# Shaping a minibinder against a Halobacillus DUF327 family protein

Target, a DUF327 family protein from Halobacillus: MKINQDLRSKVEAPVKNAEKPPRGNRTFGTMIQSQTQQLHQHQLNQLLETITAQGERVARSRSFSDLAKYKRLIKSFIKEAVQYGTNLNQSQHWSPNGQPRRLSLIETIDEQLLELTEMVMDQEKRSVDLLGLMGEMKGLLINLYT

Starting binder: DKKKLSKKDKKELKKLLKKIKKKIKKEGGNEKELLYLLDDALIAWAEQGLSDEVAKVFYKEAKKIIKRKAKD

The two are predicted to dock like this:
């Protein structure tokens, strides 16, 4: 017997749920929000991997085109991380105790993005110097959503 | 080399510098805030296809304008 088919039938059976009263327990609501959190966290992790790869391209090319792509990815990450925190707050029980810390992290990242432009322009800065700064930014980005 | 800019590129450079001067005058602010403004403009124009040669000269010249304005 087909455990996988039983699982599918059970999942597809939600059609009858149109008439069934919604689950009223808060445990189910918490599980739904937890799955949404995992999806957002997965998306942020994928974006972080893309940011890392783009940073390596910036260090090699030192082009403004690559730098612009890198900065757009960082700004997109920050936007997504802020929206993730906002969604948790609207879902109840999310405490904004980290709001001042988050703003400070964003401010620091913005300063480092400006410094990165200066380093790309500076012929005496090496690829290792650029990668070092971008590594520090990666740490700040991780702190922003963890 | 700055002299390597084509006549078309020099014309574009002048237009960009005029635009950033207007934004600097409108927004105001300290040197750091103006450098953020400059960086944002550079990113936006780089995304629109601004060449690296024009971008480098633009940034250098615009930074001079900002530093002169921020002398206190």
């Amino acid at each position: 017997m087909k455990i996988n088919q039983d699982l599918r039938s059970k999942v597809e059976a939600p059609v009858k749920n149109a008439e069934k009263p919604p689950r009223g327990n808060r445990t189910f609501g918490t599980m739904i929000q937890s799955q949404t959190q995992q999806l957002h966290q997965h998306q942020l992790n994928q974006l972080l991997e893309t940011i890392t790869a783009q940073g390596e391209r910036v260090a090699r090319s030192r082009s403004f085109s690559d730098l612009a792509k890198y900065k757009r990815l960082i700004k997109s990450f920050i936007k997504e991380a802020v929206q993730y925190g906002t969604n948790l707050n609207q879902s109840q029980h999310w405490s904004p105790n980290g709001q001042p810390r988050r703003l400070s992290l964003i401010e620091t990242i913005d300063e480092q993005l400006l410094e990165l432009t200066e380093m790309v322009m500076d012929q005496e800065k090496r690829s290792v110097d650029l990668l070092g700064l971008m590594g520090e930014m990666k740490g700040l980005l991780i702190n922003l959503y963890t | 080399d700055k002299k390597k800019l084509s006549k078309k590129d020099k014309k574009e450079l002048k237009k960009l510098l005029k635009k950033i001067k207007k934004k600097i005058k409108k927004e105001g602010g300290n040197e750091k805030e103006l450098l953020y403004l400059l960086d944002d403009a550079l990113i936006a124009w780089a995304e629109q296809g601004l060449s690296d040669e024009v971008a480098k000269v633009f940034y250098k010249e615009a930074k001079k304008i900002i530093k002169r304005k921020a002398k206190d």

None of these binders was made or tested, so all structures and binding effects are predictions.

## Step 1: D39->M

Computed binding went down sharply. In binder helix 2, D39 had formed a salt bridge with target K71 and a hydrogen bond with T117. Methionine lay against target L114 and T117 but made neither bond, suggesting that nonpolar contact could not replace them. The starting design remained the parent.

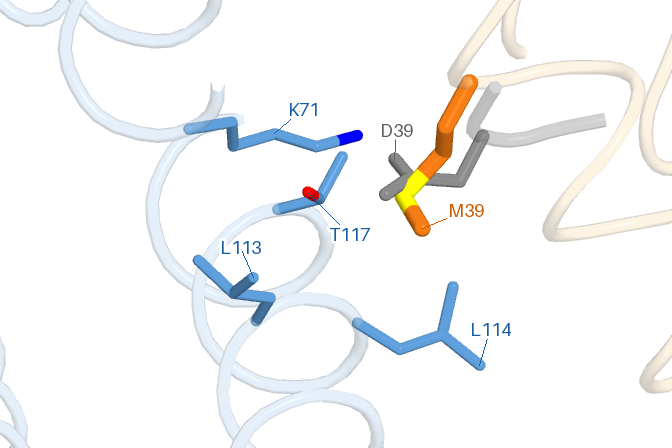
D39->M near target K71, L114 and T117, with the old side chain gray, the new one orange and target residues blue. Only one of the repeated predictions is pictured each time, with dashes for its possible hydrogen bonds; the description keeps to bonds found in a majority of the models.

## Step 2: D39->Y

With tyrosine, computed binding also fell steeply. The ring touched target L114 and T117 without restoring either bond. Binder I43 reached target F64, but binder K56 left it, and binder D40 lost its salt bridge to K75. The bulk probably disturbed its neighbors, and D39 stayed.

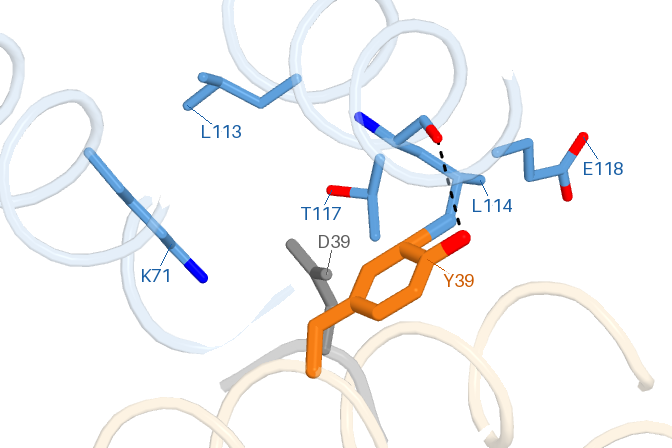
D39->Y beside target K71, L114 and T117.

## Step 3: K56->L

Computed binding went down, and the change was dropped. In binder helix 3, the long lysine chain had touched target F64 and M121. Leucine reached only M121, perhaps because it is shorter, and binder I43 lost touch with target A68.

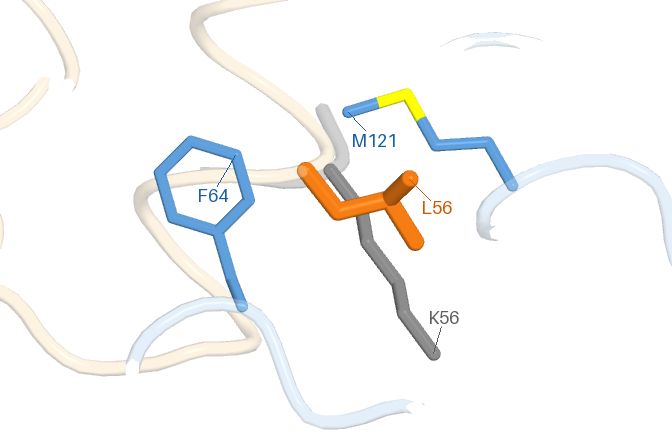
K56->L with target F64 and M121.

## Step 4: K32->L + E47->L + A55->G + K63->N

Together these changes lowered computed binding. The binder lost salt bridges from K32 to target E111, E47 to R72, and K63 to E118. Its new L47 rested against target A68, K69 and R72, while G55 only grazed F64. Lost charge pairing was a plausible cause, though no change was isolated. The parent stood.

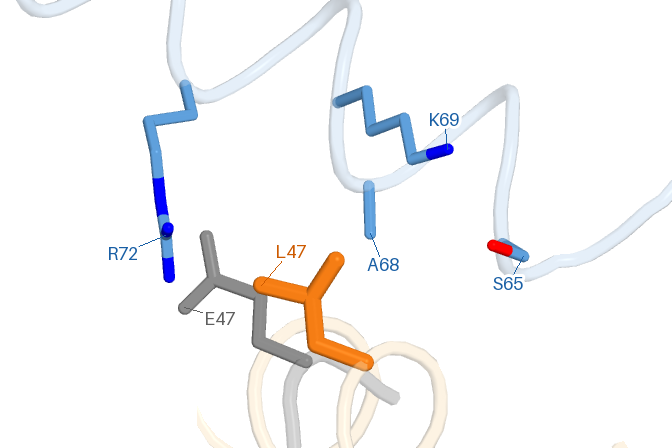
E47->L near target A68, K69 and R72.

## Step 5: K2->Y

Computed binding held about level. Binder position 2 lay in a loop where neither side chain made lasting contact with the target. The change was not kept.

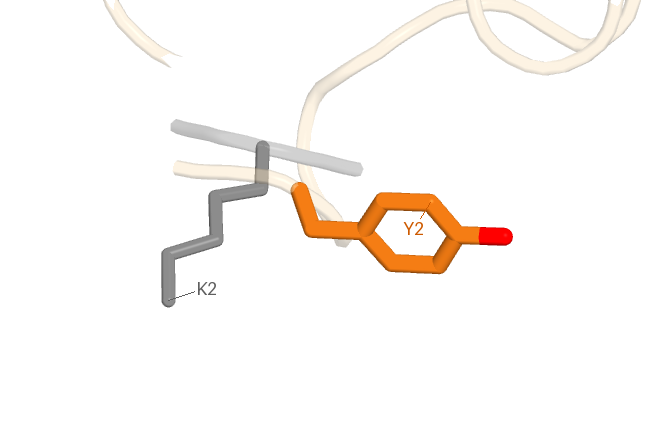
K2->Y, with no target residue near enough to draw.

## Step 6: A46->D + D52->Q + Y59->Q + K63->Q

Computed binding dropped heavily, and the binder could not be placed reliably. In the parent, binder A46 and D52 had bordered target F64, while Y59 and K63 had bonded to target E118. A charge beside the F64 ring may have been costly, but the other changes could equally have contributed. All were discarded.

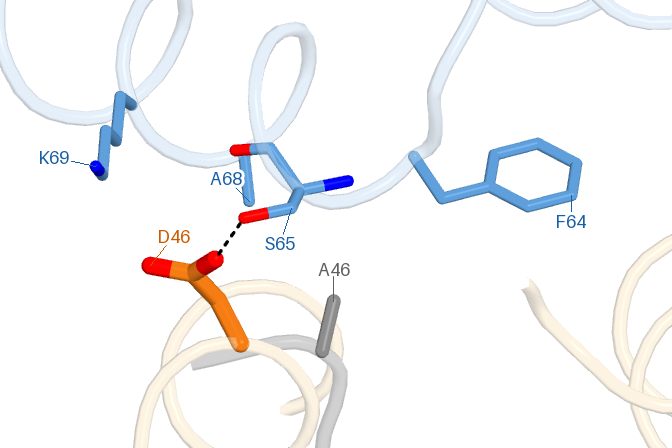
A46->D near target F64, S65 and A68.

## Step 7: Y36->F

This change left computed binding essentially unchanged. Phenylalanine in binder helix 2 covered target D110, E111 and L114 just as tyrosine had, so the hydroxyl appeared dispensable. The parent retained Y36.

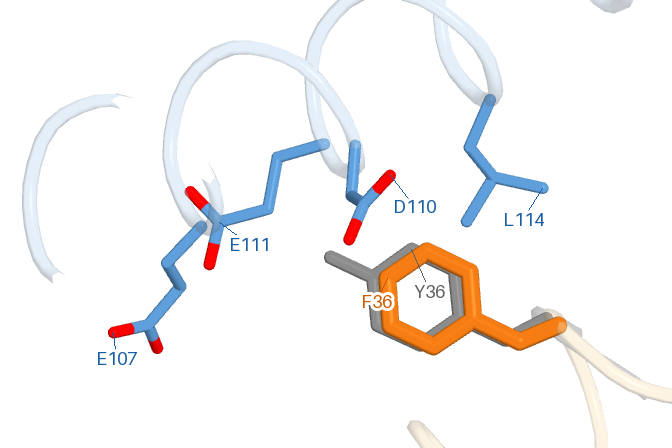
Y36->F against target D110, E111 and L114.

## Step 8: D52->S

Serine brought computed binding down. In binder helix 3, D52 had nestled against target S63 and F64 and hydrogen-bonded to the F64 backbone. Serine preserved the bond but lost the close fit, suggesting that the bond alone was insufficient. D52 stayed.

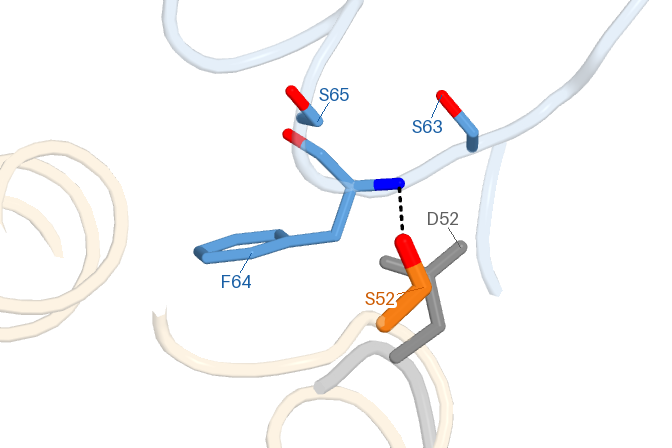
D52->S beside target S63, F64 and S65.

## Step 9: D39->V + E47->Y + D52->S + Y59->S

Computed binding went far down, with no dependable placement of the binder. The changes removed the acids that had paired with target K71 and R72, shortened the residue beside F64, and took the ring off M121. These losses probably compounded, and the set was rejected.

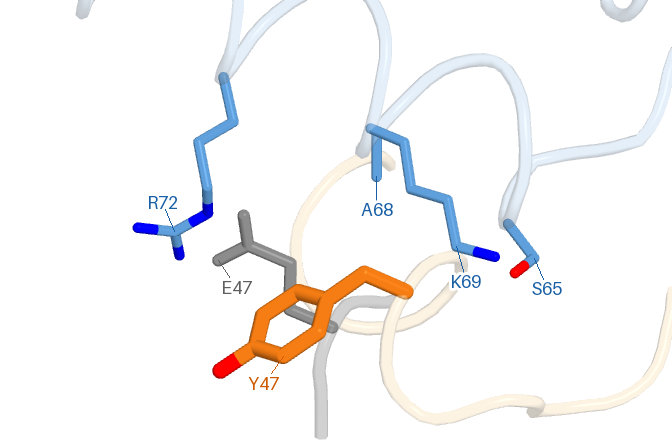
E47->Y, laid onto the parent's pose, near target A68, K69 and R72.

## Step 10: Y36->I + D39->N + I43->E + E47->P

These helix 2 changes reduced computed binding and were not kept. Binder I36 touched only target L114, and N39 lacked aspartate's bonds to K71 and T117. Binder E43 gained a salt bridge with target K75 but left A68 and K71, while P47, a poor helix former, abandoned R72. New contacts from binder L50 to target F64 and from K56 to the R62 backbone apparently did not compensate.

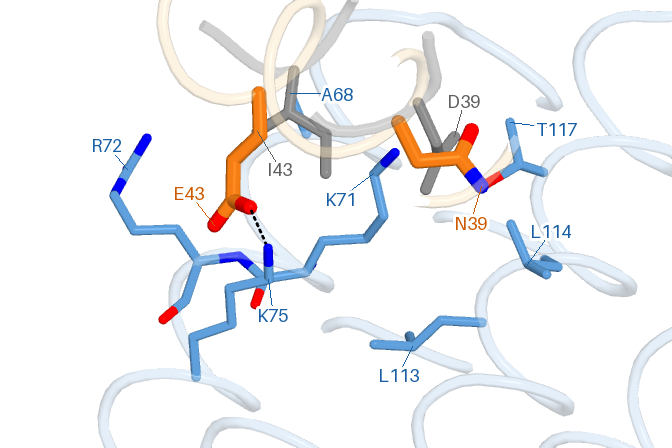
D39->N + I43->E near target K71, R72, K75 and T117.

## Step 11: Y36->K + D52->L + A55->I + K56->W

A large fall in computed binding followed, and the binding geometry became uncertain. Binder position 36 lost the ring that had covered target L114, and positions 52, 55 and 56 all grew bulkier around target F64. Crowding was possible, but no trustworthy contacts were available to confirm it. The parent was retained.

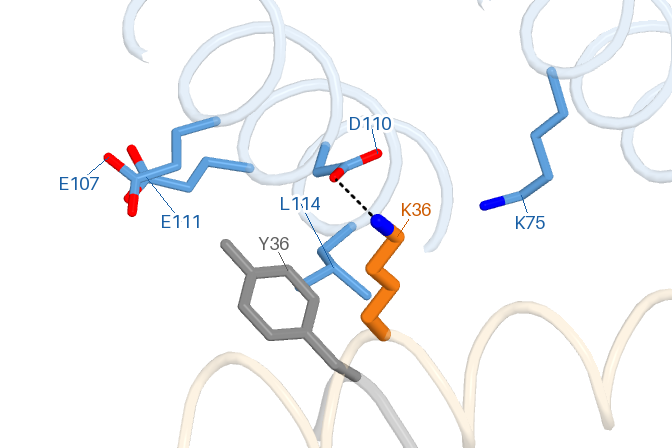
Y36->K near target D110, E111 and L114.

## Step 12: Y59->L

Computed binding stayed about the same. In binder helix 3, Y59 had covered target T117, E118 and M121 and hydrogen-bonded to E118. Leucine touched F64 and M121 instead, so nonpolar contact seemed able to offset the lost bond. The change was not adopted.

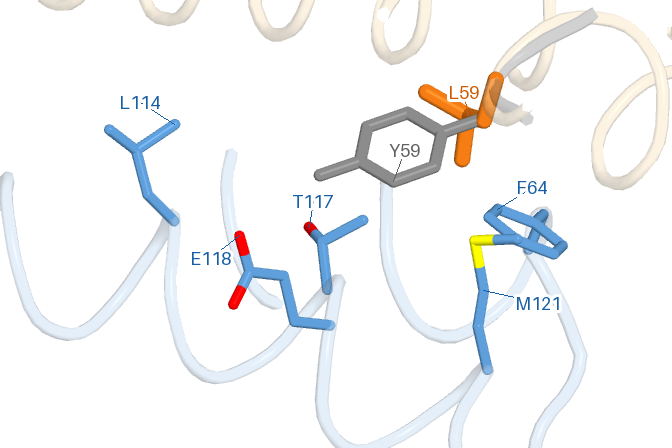
Y59->L among target F64, E118 and M121.

## Step 13: D39->T

Computed binding declined, though less than with methionine or tyrosine. Threonine hydrogen-bonded to target K71 and touched T117, while binder K56 slipped off target F64. A neutral hydrogen bond seemed only a partial substitute for the salt bridge, and D39 remained.

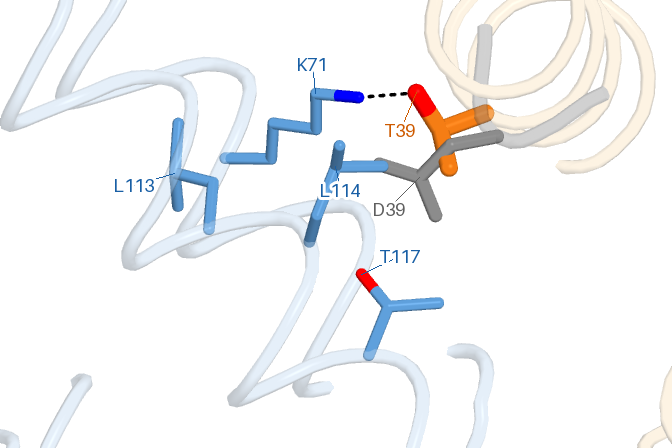
D39->T near target K71 and T117.

## Step 14: Y36->W + I43->T + E47->K + A55->L

This combination sent computed binding sharply down. Binder K47 put a positive charge near target R72, likely turning attraction into repulsion, and T43 kept only the contact with A68. Binder W36 exchanged target E111 for M1, and L55 still met F64. The charge reversal was a suspect but was not tested alone. No change was kept.

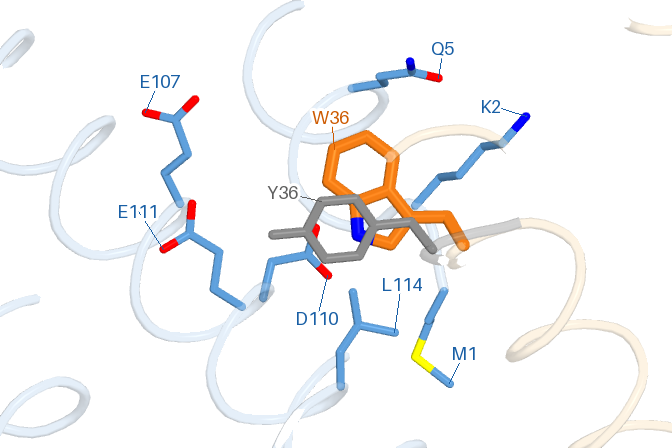
Y36->W near target M1, D110 and L114.

## Step 15: Y36->F + A46->L + K56->L + Y59->W

Computed binding showed little net movement. Binder F36 preserved tyrosine's contacts, L46 added target A68, and W59 added L114 while still bonding to E118. Unlike in step 3, binder L56 reached target F64, but L42 lost it. Gains and losses may have cancelled, and the parent stood.

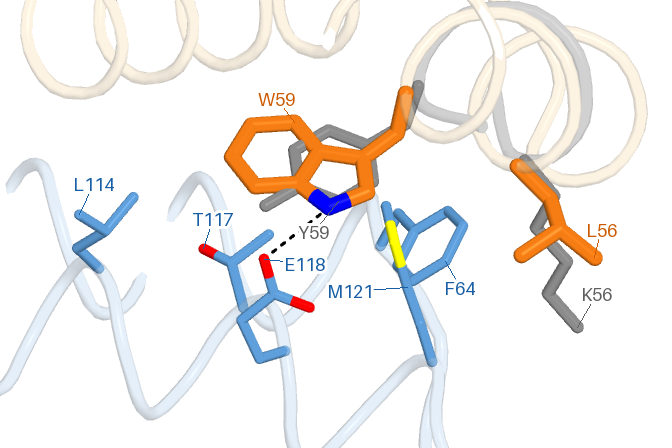
Y59->W + K56->L near target F64, L114, E118 and M121.

## Step 16: A46->V

Computed binding went up. In binder helix 2, alanine had touched only target F64, whereas valine also reached S65 and A68. The slightly larger nonpolar group probably filled spare room, outweighing the loss of binder D39's hydrogen bond to target T117. This design became the parent.

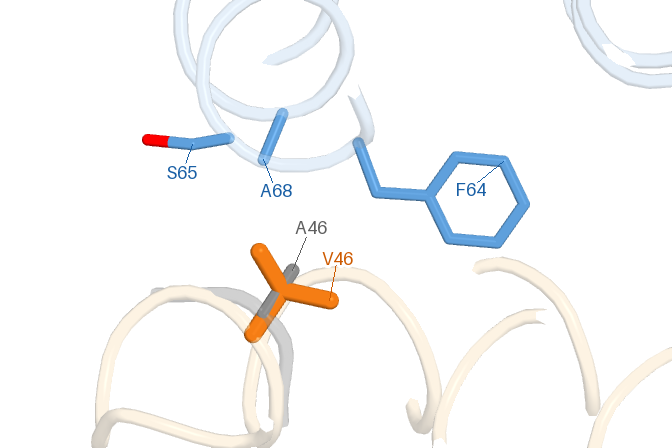
A46->V against target F64, S65 and A68.

## Step 17: Y36->I + I43->M + K56->R + Y59->F

On the V46 parent, these changes raised computed binding. Flexible binder M43 left target R72 and reached F64 and L67, keeping A68 and K71. Binder R56 added a hydrogen bond to the target R62 backbone, I36 picked up E111, and F59 traded tyrosine's hydrogen bond for wider contact that included L114.

Elsewhere, binder D39 regained its bond to target T117 and D52 bonded to the S65 backbone, while binder K32 lost salt bridges to E107 and E111. Fuller packing and backbone bonding probably helped, although no single change could be credited. All were carried into the new parent.

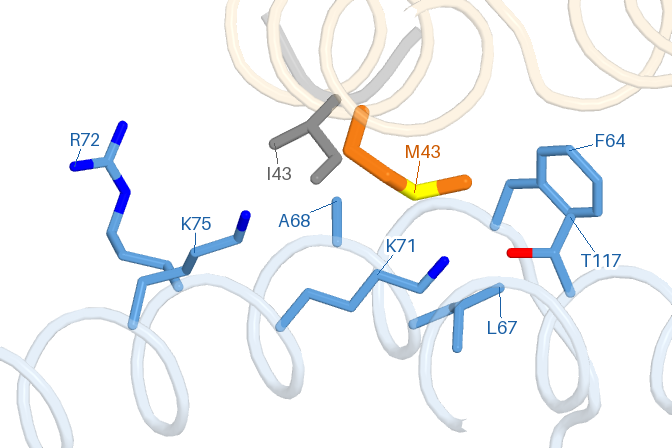
I43->M among target F64, L67, A68 and K71.

## Step 18: L35->F + D39->N + F59->A + K63->L

Computed binding went down. Binder F35 spread over target T117, E118 and M121, which F59 had covered, while the small A59 touched F64 and M121. Binder N39 hydrogen-bonded to target K71 and T117, and L63 met M121. However, salt bridges to target K71, K75 and E118 disappeared, which may have outweighed the one restored to E111. The parent was kept.

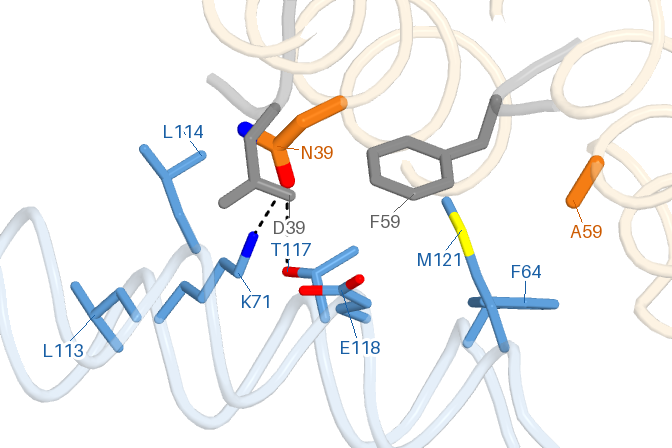
D39->N + F59->A near target F64, K71, T117 and M121.

## The resulting design

The best design came from step 17 and carried Y36->I + I43->M + A46->V + K56->R + Y59->F. Its computed binding was far above that of the start, and its interface was predicted with confidence.

Final binder: DKKKLSKKDKKELKKLLKKIKKKIKKEGGNEKELLILLDDALMAWVEQGLSDEVARVFFKEAKKIIKRKAKD

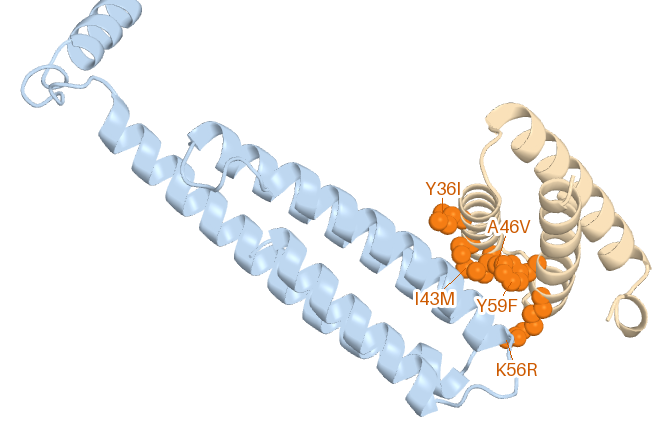
The final complex, with the target pale blue, the binder pale orange and side chains that differ from the start as orange spheres.

## What this target wants

The predictions favored nonpolar cover for target F64 and A68, with valine at binder position 46 and, within a combined change, methionine at 43. Binder L42 and A55 also met F64. Position 36 accepted a ring or, in combination, isoleucine against target L114. Position 59 accepted leucine or a ring against target M121, and neither site needed a hydroxyl.

Around this core, the predictions favored aspartate at binder position 39 for target K71, aspartate at 52 for the backbone near F64, and a long basic side chain at 56. The best design also kept binder D40, E47 and K63 paired with target K75, R72 and E118.

The clearest change to avoid was replacing binder D39, especially with a large uncharged residue. Shortening D52 or K56 alone also lowered computed binding. Combined changes further cautioned against a positive charge facing target R72, and against an acid at binder position 46 or several bulky additions around target F64.